# Shaping a minibinder against a DUF1934 domain

A strand tyrosine of the target, a DUF1934 domain-containing protein from Filifactor, offers a binder both a ring to lean on and a hydroxyl for hydrogen bonding. Our starting design, a 77-residue minibinder, uses both. All structures and outcomes here come from computer prediction, and none from experiment.

Target: MQDALIKIKTTQFLSNQKEPEVMEFVTQGKAVCKKNSVYLEYKESELSGLQGTTTILKFVDSGEIKLKRFGNQTSDMVFAKGKRFKTKYRTEYGTMSMEILTKDISVDILENPFDVRAVIQYDISVKDFFEGRNEMIIQAKKI

Starting design: EMTLEEYLNDPDSGFSPEFVYLVLNDDKDEDLWKPKSEYDLSSEDGEAALKSLLAIILEVGGPALYRFIKENILGAQ

Here is the predicted structure of the unmutated complex.
């Protein structure tokens, strides 16, 4: 059994600001190591806005992160270099589009003790309102 | 000596059934992961679209981007 301490740091670089915005949070979960990959499971809290949701992350040492959520929210996503998400949605300001492009991703897995570090660099744009670069660092360590 | 399957199914381990199934079957079933690269939120259900948008923002942008979108694009929701 491997209990894991999970730390997620997101740094957002906004074109209209000198200083980036940084958000950090910490949670606990459970981990299973397989050849070339690590699976994490943790429960979302009210602080994330996803209470009642369990998140599963699969880290692949070739540079891929797969995400699945179940419970009150369900989703299934993959983060990999060059992968793009596109959306359209309605707002009080009209129909808008959002694009998210994963520019780069690295996954480093160490064993004994378990230690995983992933870095995701991505661009996001919301037409006419926002363009920014983001960096997400996910760390999971044996407790 | 305990196998991976025995470990994951041990009730004292505390893994969810969904996690166990995924870990044990991932390399046998190519359809276990059904990721989306595009989302169409142009549906007429505004609450469902907003909820889906916020979930996507949390998945790809993290809490900082979620707060920015909520406060500056979607109002004080």
């Amino acid at each position: 059994m491997q209990d894991a301490l999970i730390k997620i740091k997101t740094t957002q670089f906004l074109s209209n600001q000198k200083e980036p915005e940084v958000m950090e949070f910490v949670t606990q979960g459970k981990a299973v190591c397989k050849k070339n990959s690590v699976y994490l499971e943790y429960k979302e809290s009210e602080l994330s806005g996803l209470q009642g949701t369990t998140t599963i992350l699969k880290f692949v040492d070739s540079g891929e992160i797969k995400l699945k959520r179940f419970g009150n929210q369900t989703s299934d996503m993959v983060f990999a270099k060059g992968k793009r998400f596109k959306t359209k949605y309605r707002t009080e300001y009209g129909t808008m589009s959002m694009e998210i492009l994963t520019k780069d991703i690295s996954v480093d897995i160490l064993e004994n003790p378990f230690d995983v570090r992933a870095v995701i660099q991505y661009d996001i744009s919301v037409k006419d309102f926002f363009e920014g670069r983001n960096e997400m660092i996910i760390q999971a360590k044996k407790i | 000596e305990m196998t991976l399957e025995e470990y994951l199914n041990d009730p004292d381990s505390g893994f969810s059934p969904e996690f166990v199934y995924l870990v044990l079957n991932d390399d046998k079933d190519e359809d276990l992961w059904k990721p989306k690269s595009e989302y169409d939120l142009s549906s007429e259900d505004g609450e469902a679209a907003l909820k889906s948008l916020l979930a996507i923002i949390l998945e790809v942008g993290g809490p900082a981007l979620y707060r920015f979108i909520k406060e500056n694009i979607l109002g004080a929701q």

Each variant is made from, and compared with, the best design so far, called the working design. Spelled-out residue names belong to the binder, and three-letter names to the target.

## Helices and their connecting loops

We begin with serine 16 to arginine and leucine 74 to histidine. The serine hydrogen-bonds to Glu41 and touches Phe70; the leucine has no steady contact. The predicted hold on the target is far looser. No reliable pose emerges, so we can only suspect that arginine is too large for the serine's niche.

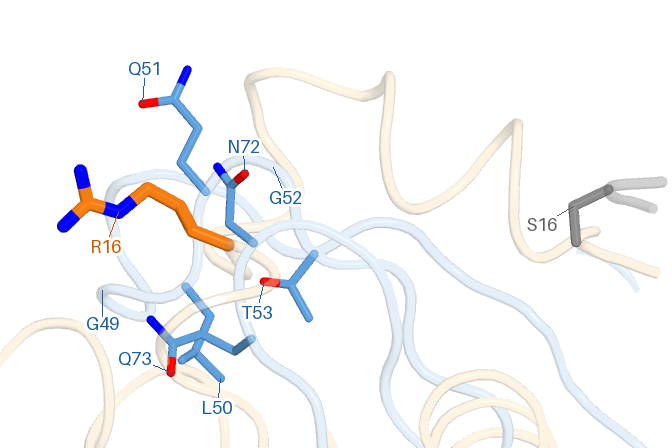
Serine 16 to arginine, overlaid on the earlier pose near Leu50, Gln51 and Gln73, with the old side chain gray, the new one orange and target residues blue. These views use one predicted model apiece and draw its polar contacts as dashes; only those that persist from model to model count as bonds in the text.

Next come serine 37 to tryptophan and glutamate 59 to tryptophan. The serine pairs its backbone with Lys86, while the glutamate touches Leu67 and forms a salt bridge with Arg69. Predicted binding is essentially unchanged. Tryptophan 37 rests on Phe85 and pairs with Lys88; tryptophan 59 meets Ile8, Leu67 and Met136 and hydrogen-bonds to Tyr42. This packing may offset the lost salt bridge.

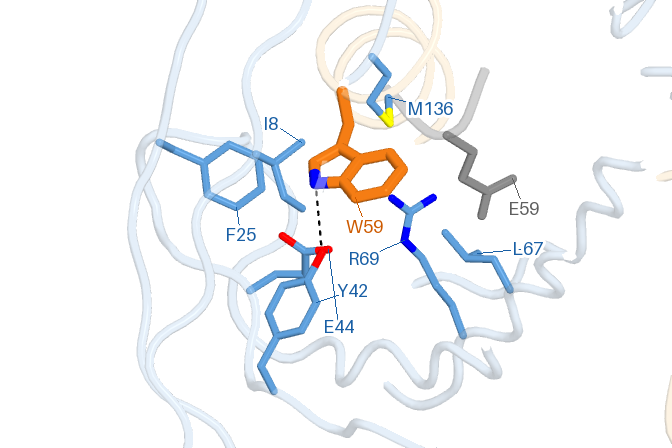
Glutamate 59 to tryptophan, with the old binder overlaid, among Ile8, Tyr42, Leu67 and Met136.

Now take glutamate 18 to aspartate and phenylalanine 68 to leucine, where the originals touch Phe70 and Phe130 respectively. The variant is expected to bind about equally well. Both smaller residues keep their partners, suggesting that neither contact needs the larger side chain.

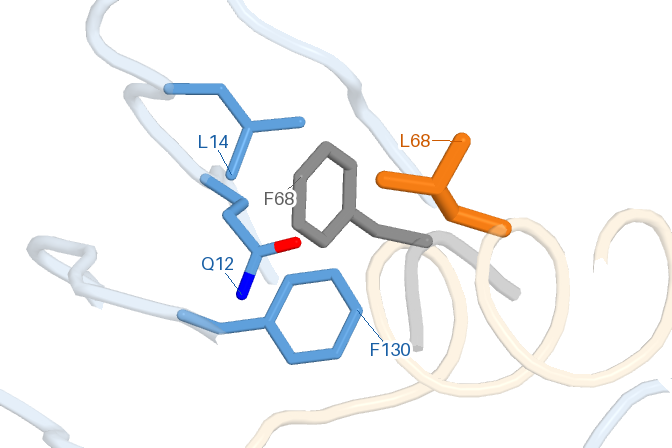
Phenylalanine 68 to leucine near Gln12, Leu14 and Phe130.

Glutamate 59 to aspartate shortens the acid touching Leu67 and Arg69, and phenylalanine 68 to leucine again removes the ring beside Phe130. I'd call this pair neutral for predicted binding. Aspartate loses Leu67 but keeps the salt bridge, and leucine finds Phe129, so the main interactions seem preserved.

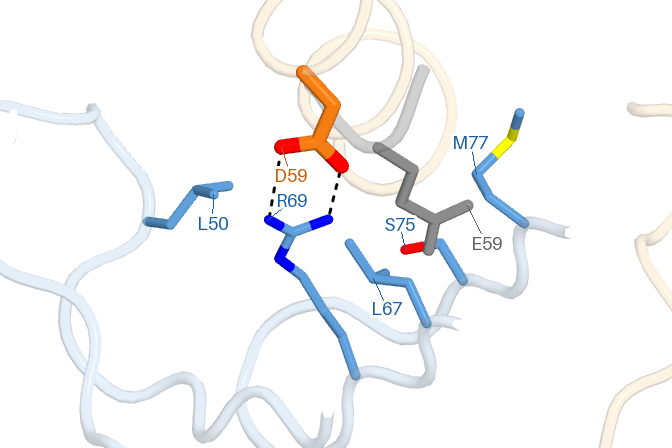
Glutamate 59 to aspartate near Leu67 and Arg69.

Consider lysine 36 to arginine with serine 37 to threonine. The lysine grazes Asp76 and Phe85, and the serine pairs with Lys86. This variant is a stronger binder in the model, and both substitutions are carried forward. Arginine makes only light contact, while threonine's backbone pairs with Lys88. Threonine's preference for extended backbones may help; the new pairing alone is an unlikely explanation, since tryptophan made it too.

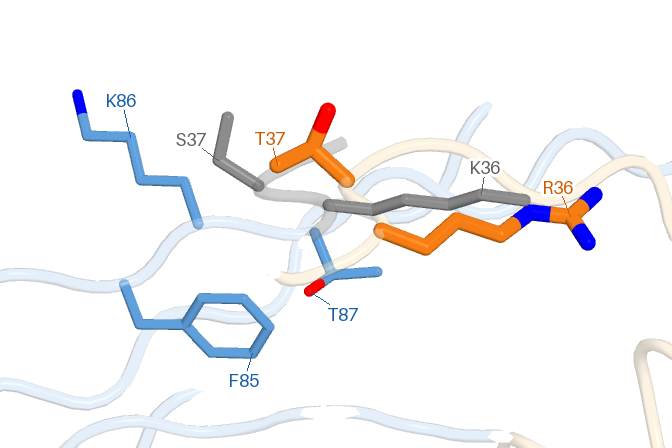
Lysine 36 to arginine and serine 37 to threonine, with the old binder overlaid, beside Phe85, Lys86 and Thr87.

## Flanking contacts and the third helix

Leucine 4 to isoleucine accompanies serine 13 to alanine. The leucine brushes Val32 and Lys34, and the serine has a backbone hydrogen bond with Gln2. The predicted hold is neither tighter nor looser. Isoleucine rests on Lys34 and alanine's backbone bonds to Lys30, apparently an even exchange.

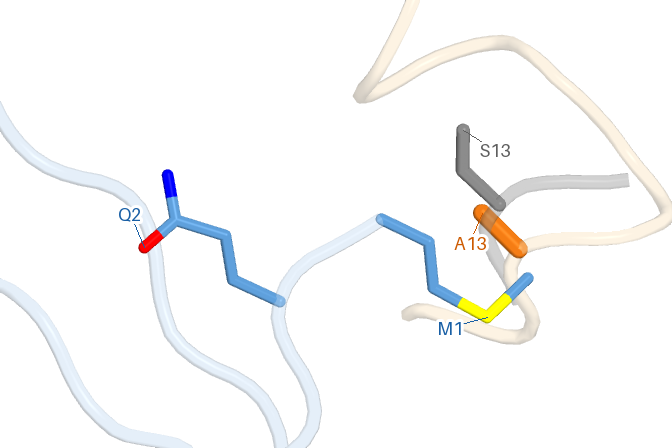
Serine 13 to alanine beside Met1 and Gln2.

In the fourth helix come proline 63 to leucine and alanine 64 to proline. The original proline touches Glu21; the alanine touches Leu14 and Phe130 and has a backbone bond with Gln12. The model finds no real change from the working design. Neither replacement keeps a steady contact, so these interactions may be dispensable or offset elsewhere.

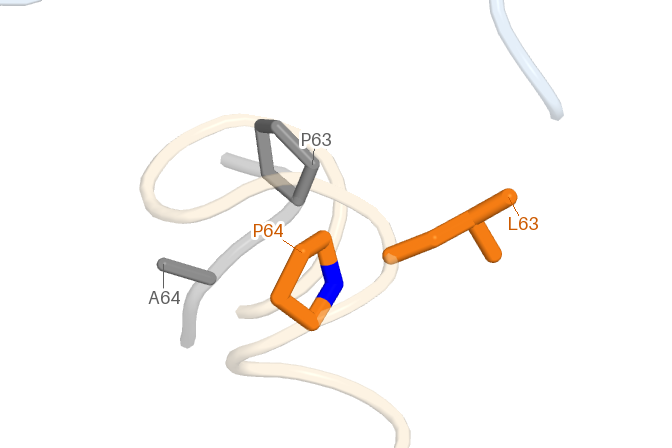
Proline 63 to leucine and alanine 64 to proline, with the old binder overlaid and no target residue close enough to draw.

Leucine 58 to valine and isoleucine 73 to glutamate alter residues lying against Gly49 and Met96 respectively. The variant is predicted to bind about as well as the working design. Valine settles on Leu50, and glutamate only skims Thr91. The contact between position 73 and Met96 seems to matter little.

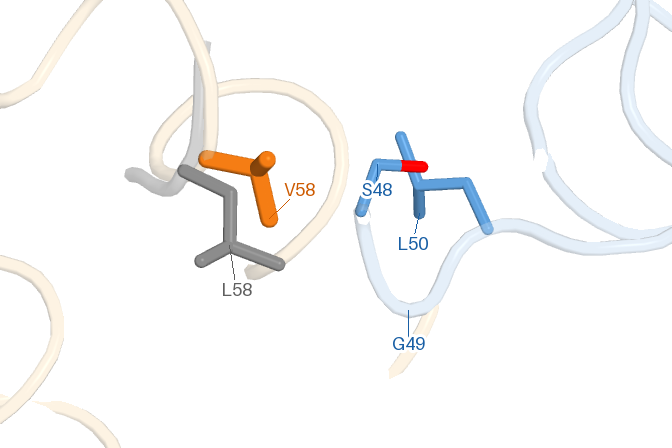
Leucine 58 to valine beside Ser48, Gly49 and Leu50.

Now try phenylalanine 19 to valine with glycine 62 to threonine. The ring spans Val32, Tyr39, Leu40, Glu41 and Ile56; the glycine is just within reach of Gln12 and Asn134. I'd call the computed result a draw. Valine keeps only Glu41 and Ile56, and threonine makes little contact. Phenylalanine 15 and valine 23 gain packing nearby, perhaps compensating.

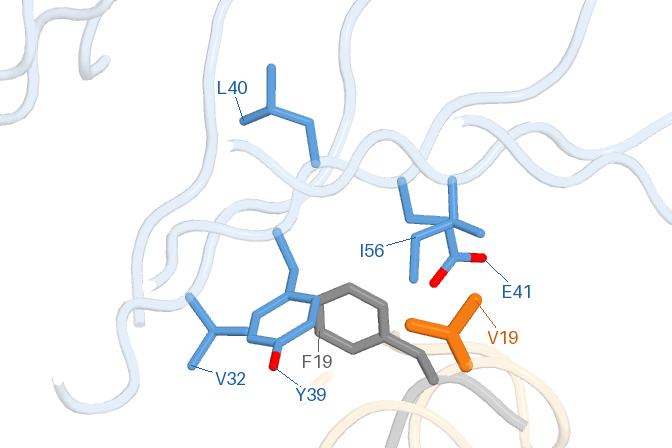
Phenylalanine 19 to valine among Val32, Tyr39, Glu41 and Ile56.

Serine 52 to valine comes with glutamate 59 to arginine. The serine grazes Thr74 and Ser75. The glutamate now bonds to Tyr42 and Arg69 but also lies near the like-charged Glu44. This variant is a stronger predicted binder and becomes the working design. Arginine forms a salt bridge with Glu44, packs on Phe25 and makes a backbone bond with Thr10, while valine only brushes Gln73. Arginine's reach and charge plausibly outweigh its closeness to Arg69, though valine may contribute.

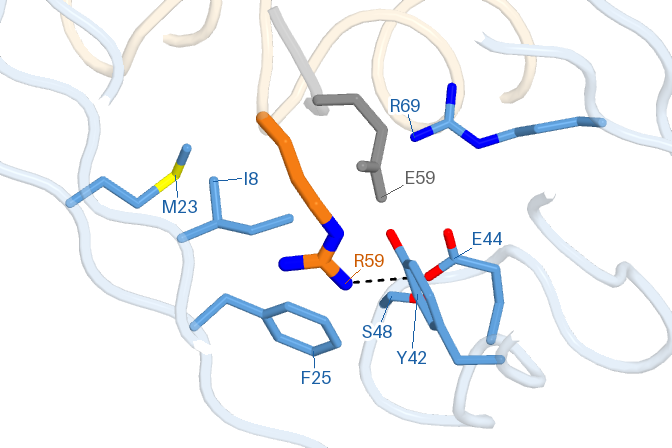
Glutamate 59 to arginine among Phe25, Tyr42, Glu44 and Arg69.

Next are tyrosine 21 to arginine and leucine 53 to phenylalanine. The tyrosine has no steady partner, and the leucine lies against Tyr89 and Met96. The modelled hold tightens, and we keep both. Arginine also stays clear of the target, whereas phenylalanine contacts Tyr89 and Val126. Fuller packing of this hydrophobic patch is the likelier cause.

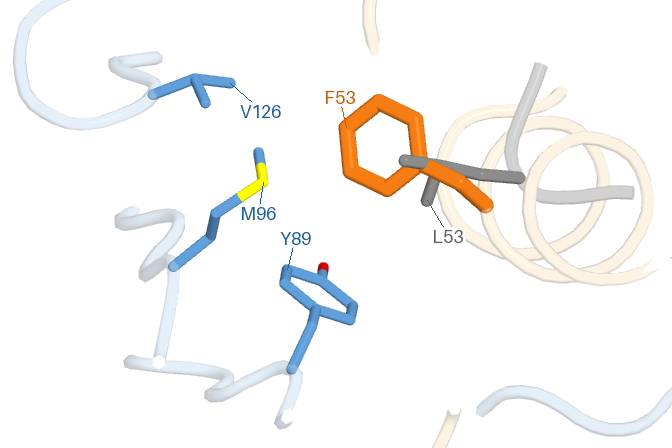
Leucine 53 to phenylalanine among Tyr89, Met96 and Val126.

## Around Tyr39 and Gln12

Aspartate 26 to phenylalanine joins valine 52 to threonine. The aspartate hydrogen-bonds to Tyr39 and forms a salt bridge with Lys58; the valine brushes Gln73. Predicted binding falls far below the working design's. Phenylalanine lies against Ile56, Lys58, Lys66 and Lys68, and threonine bonds to the backbone of Gln73. A ring is probably a poor replacement for an acid among these lysines, although threonine's role is not isolated.

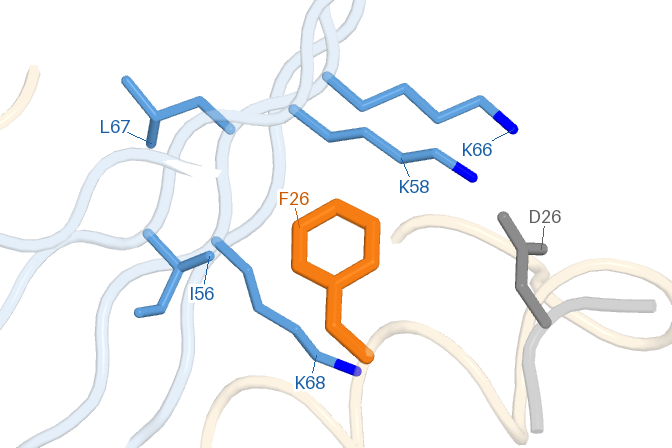
Aspartate 26 to phenylalanine, with the old binder overlaid, near Ile56, Lys58, Lys66 and Lys68.

Take glutamate 18 to tyrosine with tryptophan 33 to threonine. The glutamate touches Phe70, and the tryptophan covers Tyr39, Lys58, Lys66 and Lys68. The variant is expected to bind worse. Tyrosine keeps Phe70 and adds Ile56, but threonine scarcely reaches Lys66 and Lys68. The likely cost is the broad ring, which suits the hydrocarbon stems of lysines.

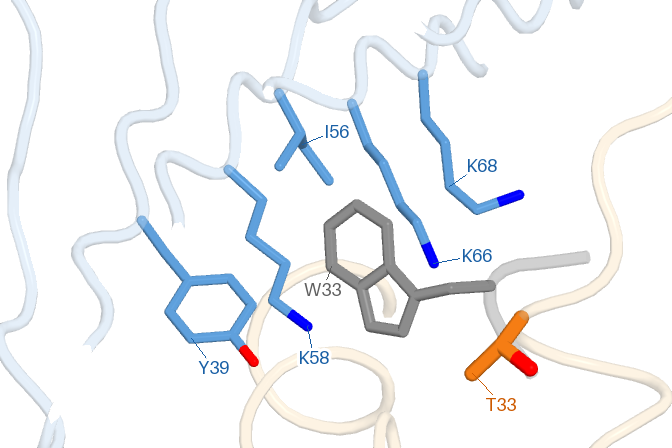
Tryptophan 33 to threonine near Tyr39, Lys58, Lys66 and Lys68.

Threonine 37 to serine comes with leucine 65 to alanine. The threonine touches Phe85 and pairs with Lys88; the leucine packs against Ile124, Val126 and Phe130 and has a backbone bond with Gln12. I'd call this a heavy loss for predicted binding. Serine keeps the pairing but loses Phe85, and alanine retains only Phe130. Both remove nonpolar packing, so either could be responsible.

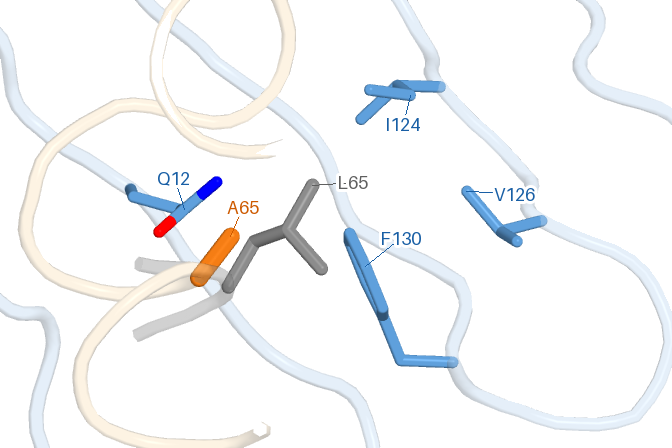
Leucine 65 to alanine near Gln12, Ile124, Val126 and Phe130.

Consider glycine 61 to alanine with asparagine 72 to lysine. The glycine's backbone bonds to Gln12 and Asn134, and the asparagine has no steady contact. This variant is a stronger binder by prediction, so both substitutions stay. Alanine keeps only the Asn134 bond, and lysine finds no partner. These local contacts do not explain the gain, though alanine may steady the third helix, whose other end now meets Thr91 and Glu92.

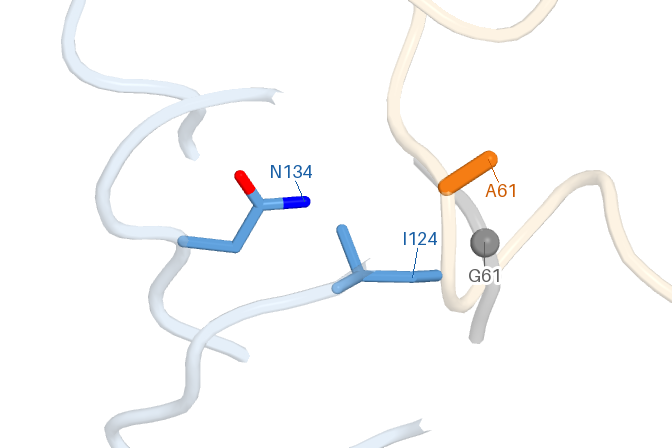
Glycine 61 to alanine beside Ile124 and Asn134.

## Near Val32 and the Tyr93 loop

Leucine 8 to methionine accompanies leucine 50 to glutamate. The first leucine grazes Val32; the second packs against Tyr93 and Met96. The predicted hold is much looser. Methionine rests on Val32, but glutamate has no steady contact, and the binder's contacts with Thr91 and Glu92 vanish. A charge probably suits this hydrophobic patch badly.

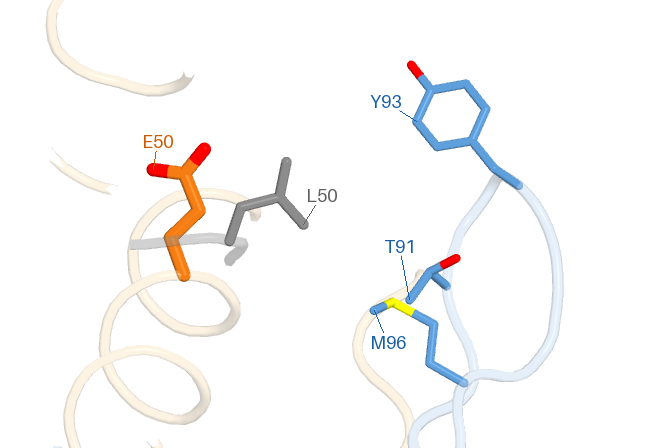
Leucine 50 to glutamate near Thr91, Tyr93 and Met96.

Now come phenylalanine 19 to isoleucine and aspartate 40 to serine. The ring fills the patch around Val32 and Tyr39, and the aspartate forms a salt bridge with Arg90. The model shows a large regression. Isoleucine keeps Tyr39, Glu41 and Ile56, while serine hardly reaches Arg90 and serine 42 loses its backbone pairing there. Since an earlier design tolerated valine at 19, the weakened hold on Arg90 is the stronger suspect.

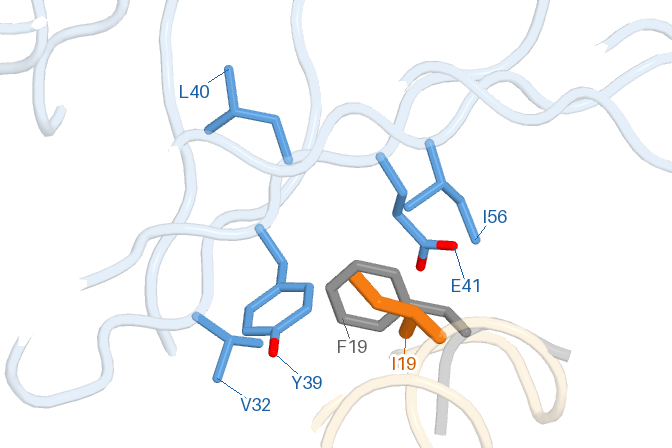
Phenylalanine 19 to isoleucine among Val32, Tyr39, Glu41 and Ile56.

Leucine 8 to tyrosine and glutamine 77 to methionine change residues that lightly touch Val32 and Tyr93 respectively. The variant is predicted to bind worse. Methionine packs against Tyr93, but tyrosine finds no steady partner, and leucine 4 leaves Lys34. The first helix may be disturbed, though the contacts give no clear explanation.

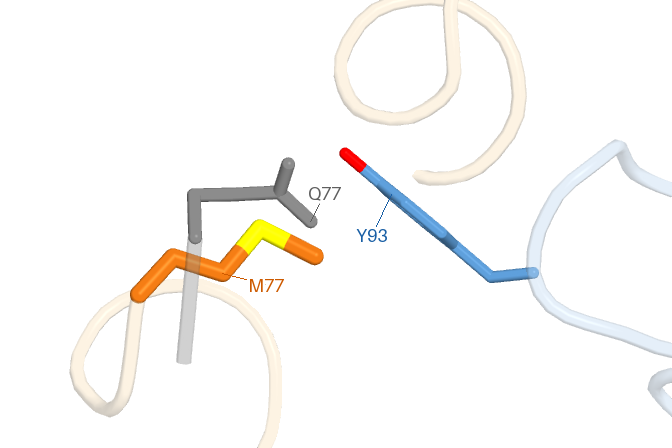
Glutamine 77 to methionine beside Tyr93.

## The whole interface

The best design is the one that gained alanine 61 and lysine 72. It also carries arginines 21, 36 and 59, threonine 37, valine 52 and phenylalanine 53. It is predicted to bind far better than the start, with a confidently modelled interface.

Final design: EMTLEEYLNDPDSGFSPEFVRLVLNDDKDEDLWKPRTEYDLSSEDGEAALKVFLAIILRVAGPALYRFIKEKILGAQ

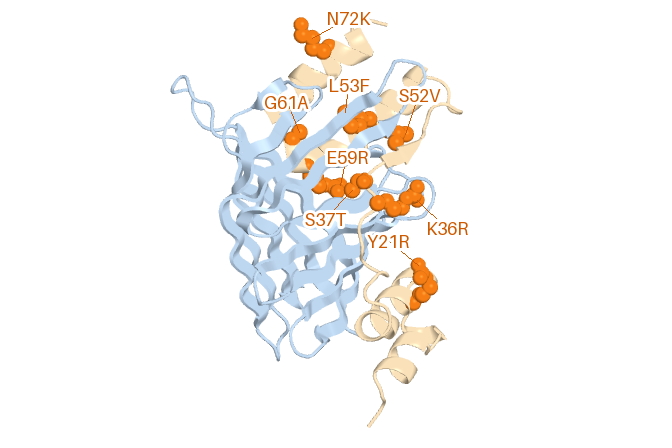
The final complex, with the target pale blue, the binder pale orange and side chains that differ from the start as orange spheres.

Because substitutions came in pairs, the preferences of single positions remain inferences. The predictions favor hydrophobic side chains against the target's nonpolar surface: leucine 50 on Tyr93 and Met96, phenylalanine 53 on Tyr89 and Val126, and leucine 65 on Ile124. Near Tyr39, they favor an acid at 26 for Lys58 and a broad aromatic ring at 33, with a small polar residue at 16 for Glu41.

They also favor backbone pairing along Lys88 to Arg90, supported by threonine 37 and aspartate 40, and arginine 59 reaching Glu44. Positions 63, 64, 68 and 73 look more forgiving. The changes they disfavor are a charge at 50, a long basic residue at 16, loss of the acids at 26 and 40, and small side chains at 33 and 65.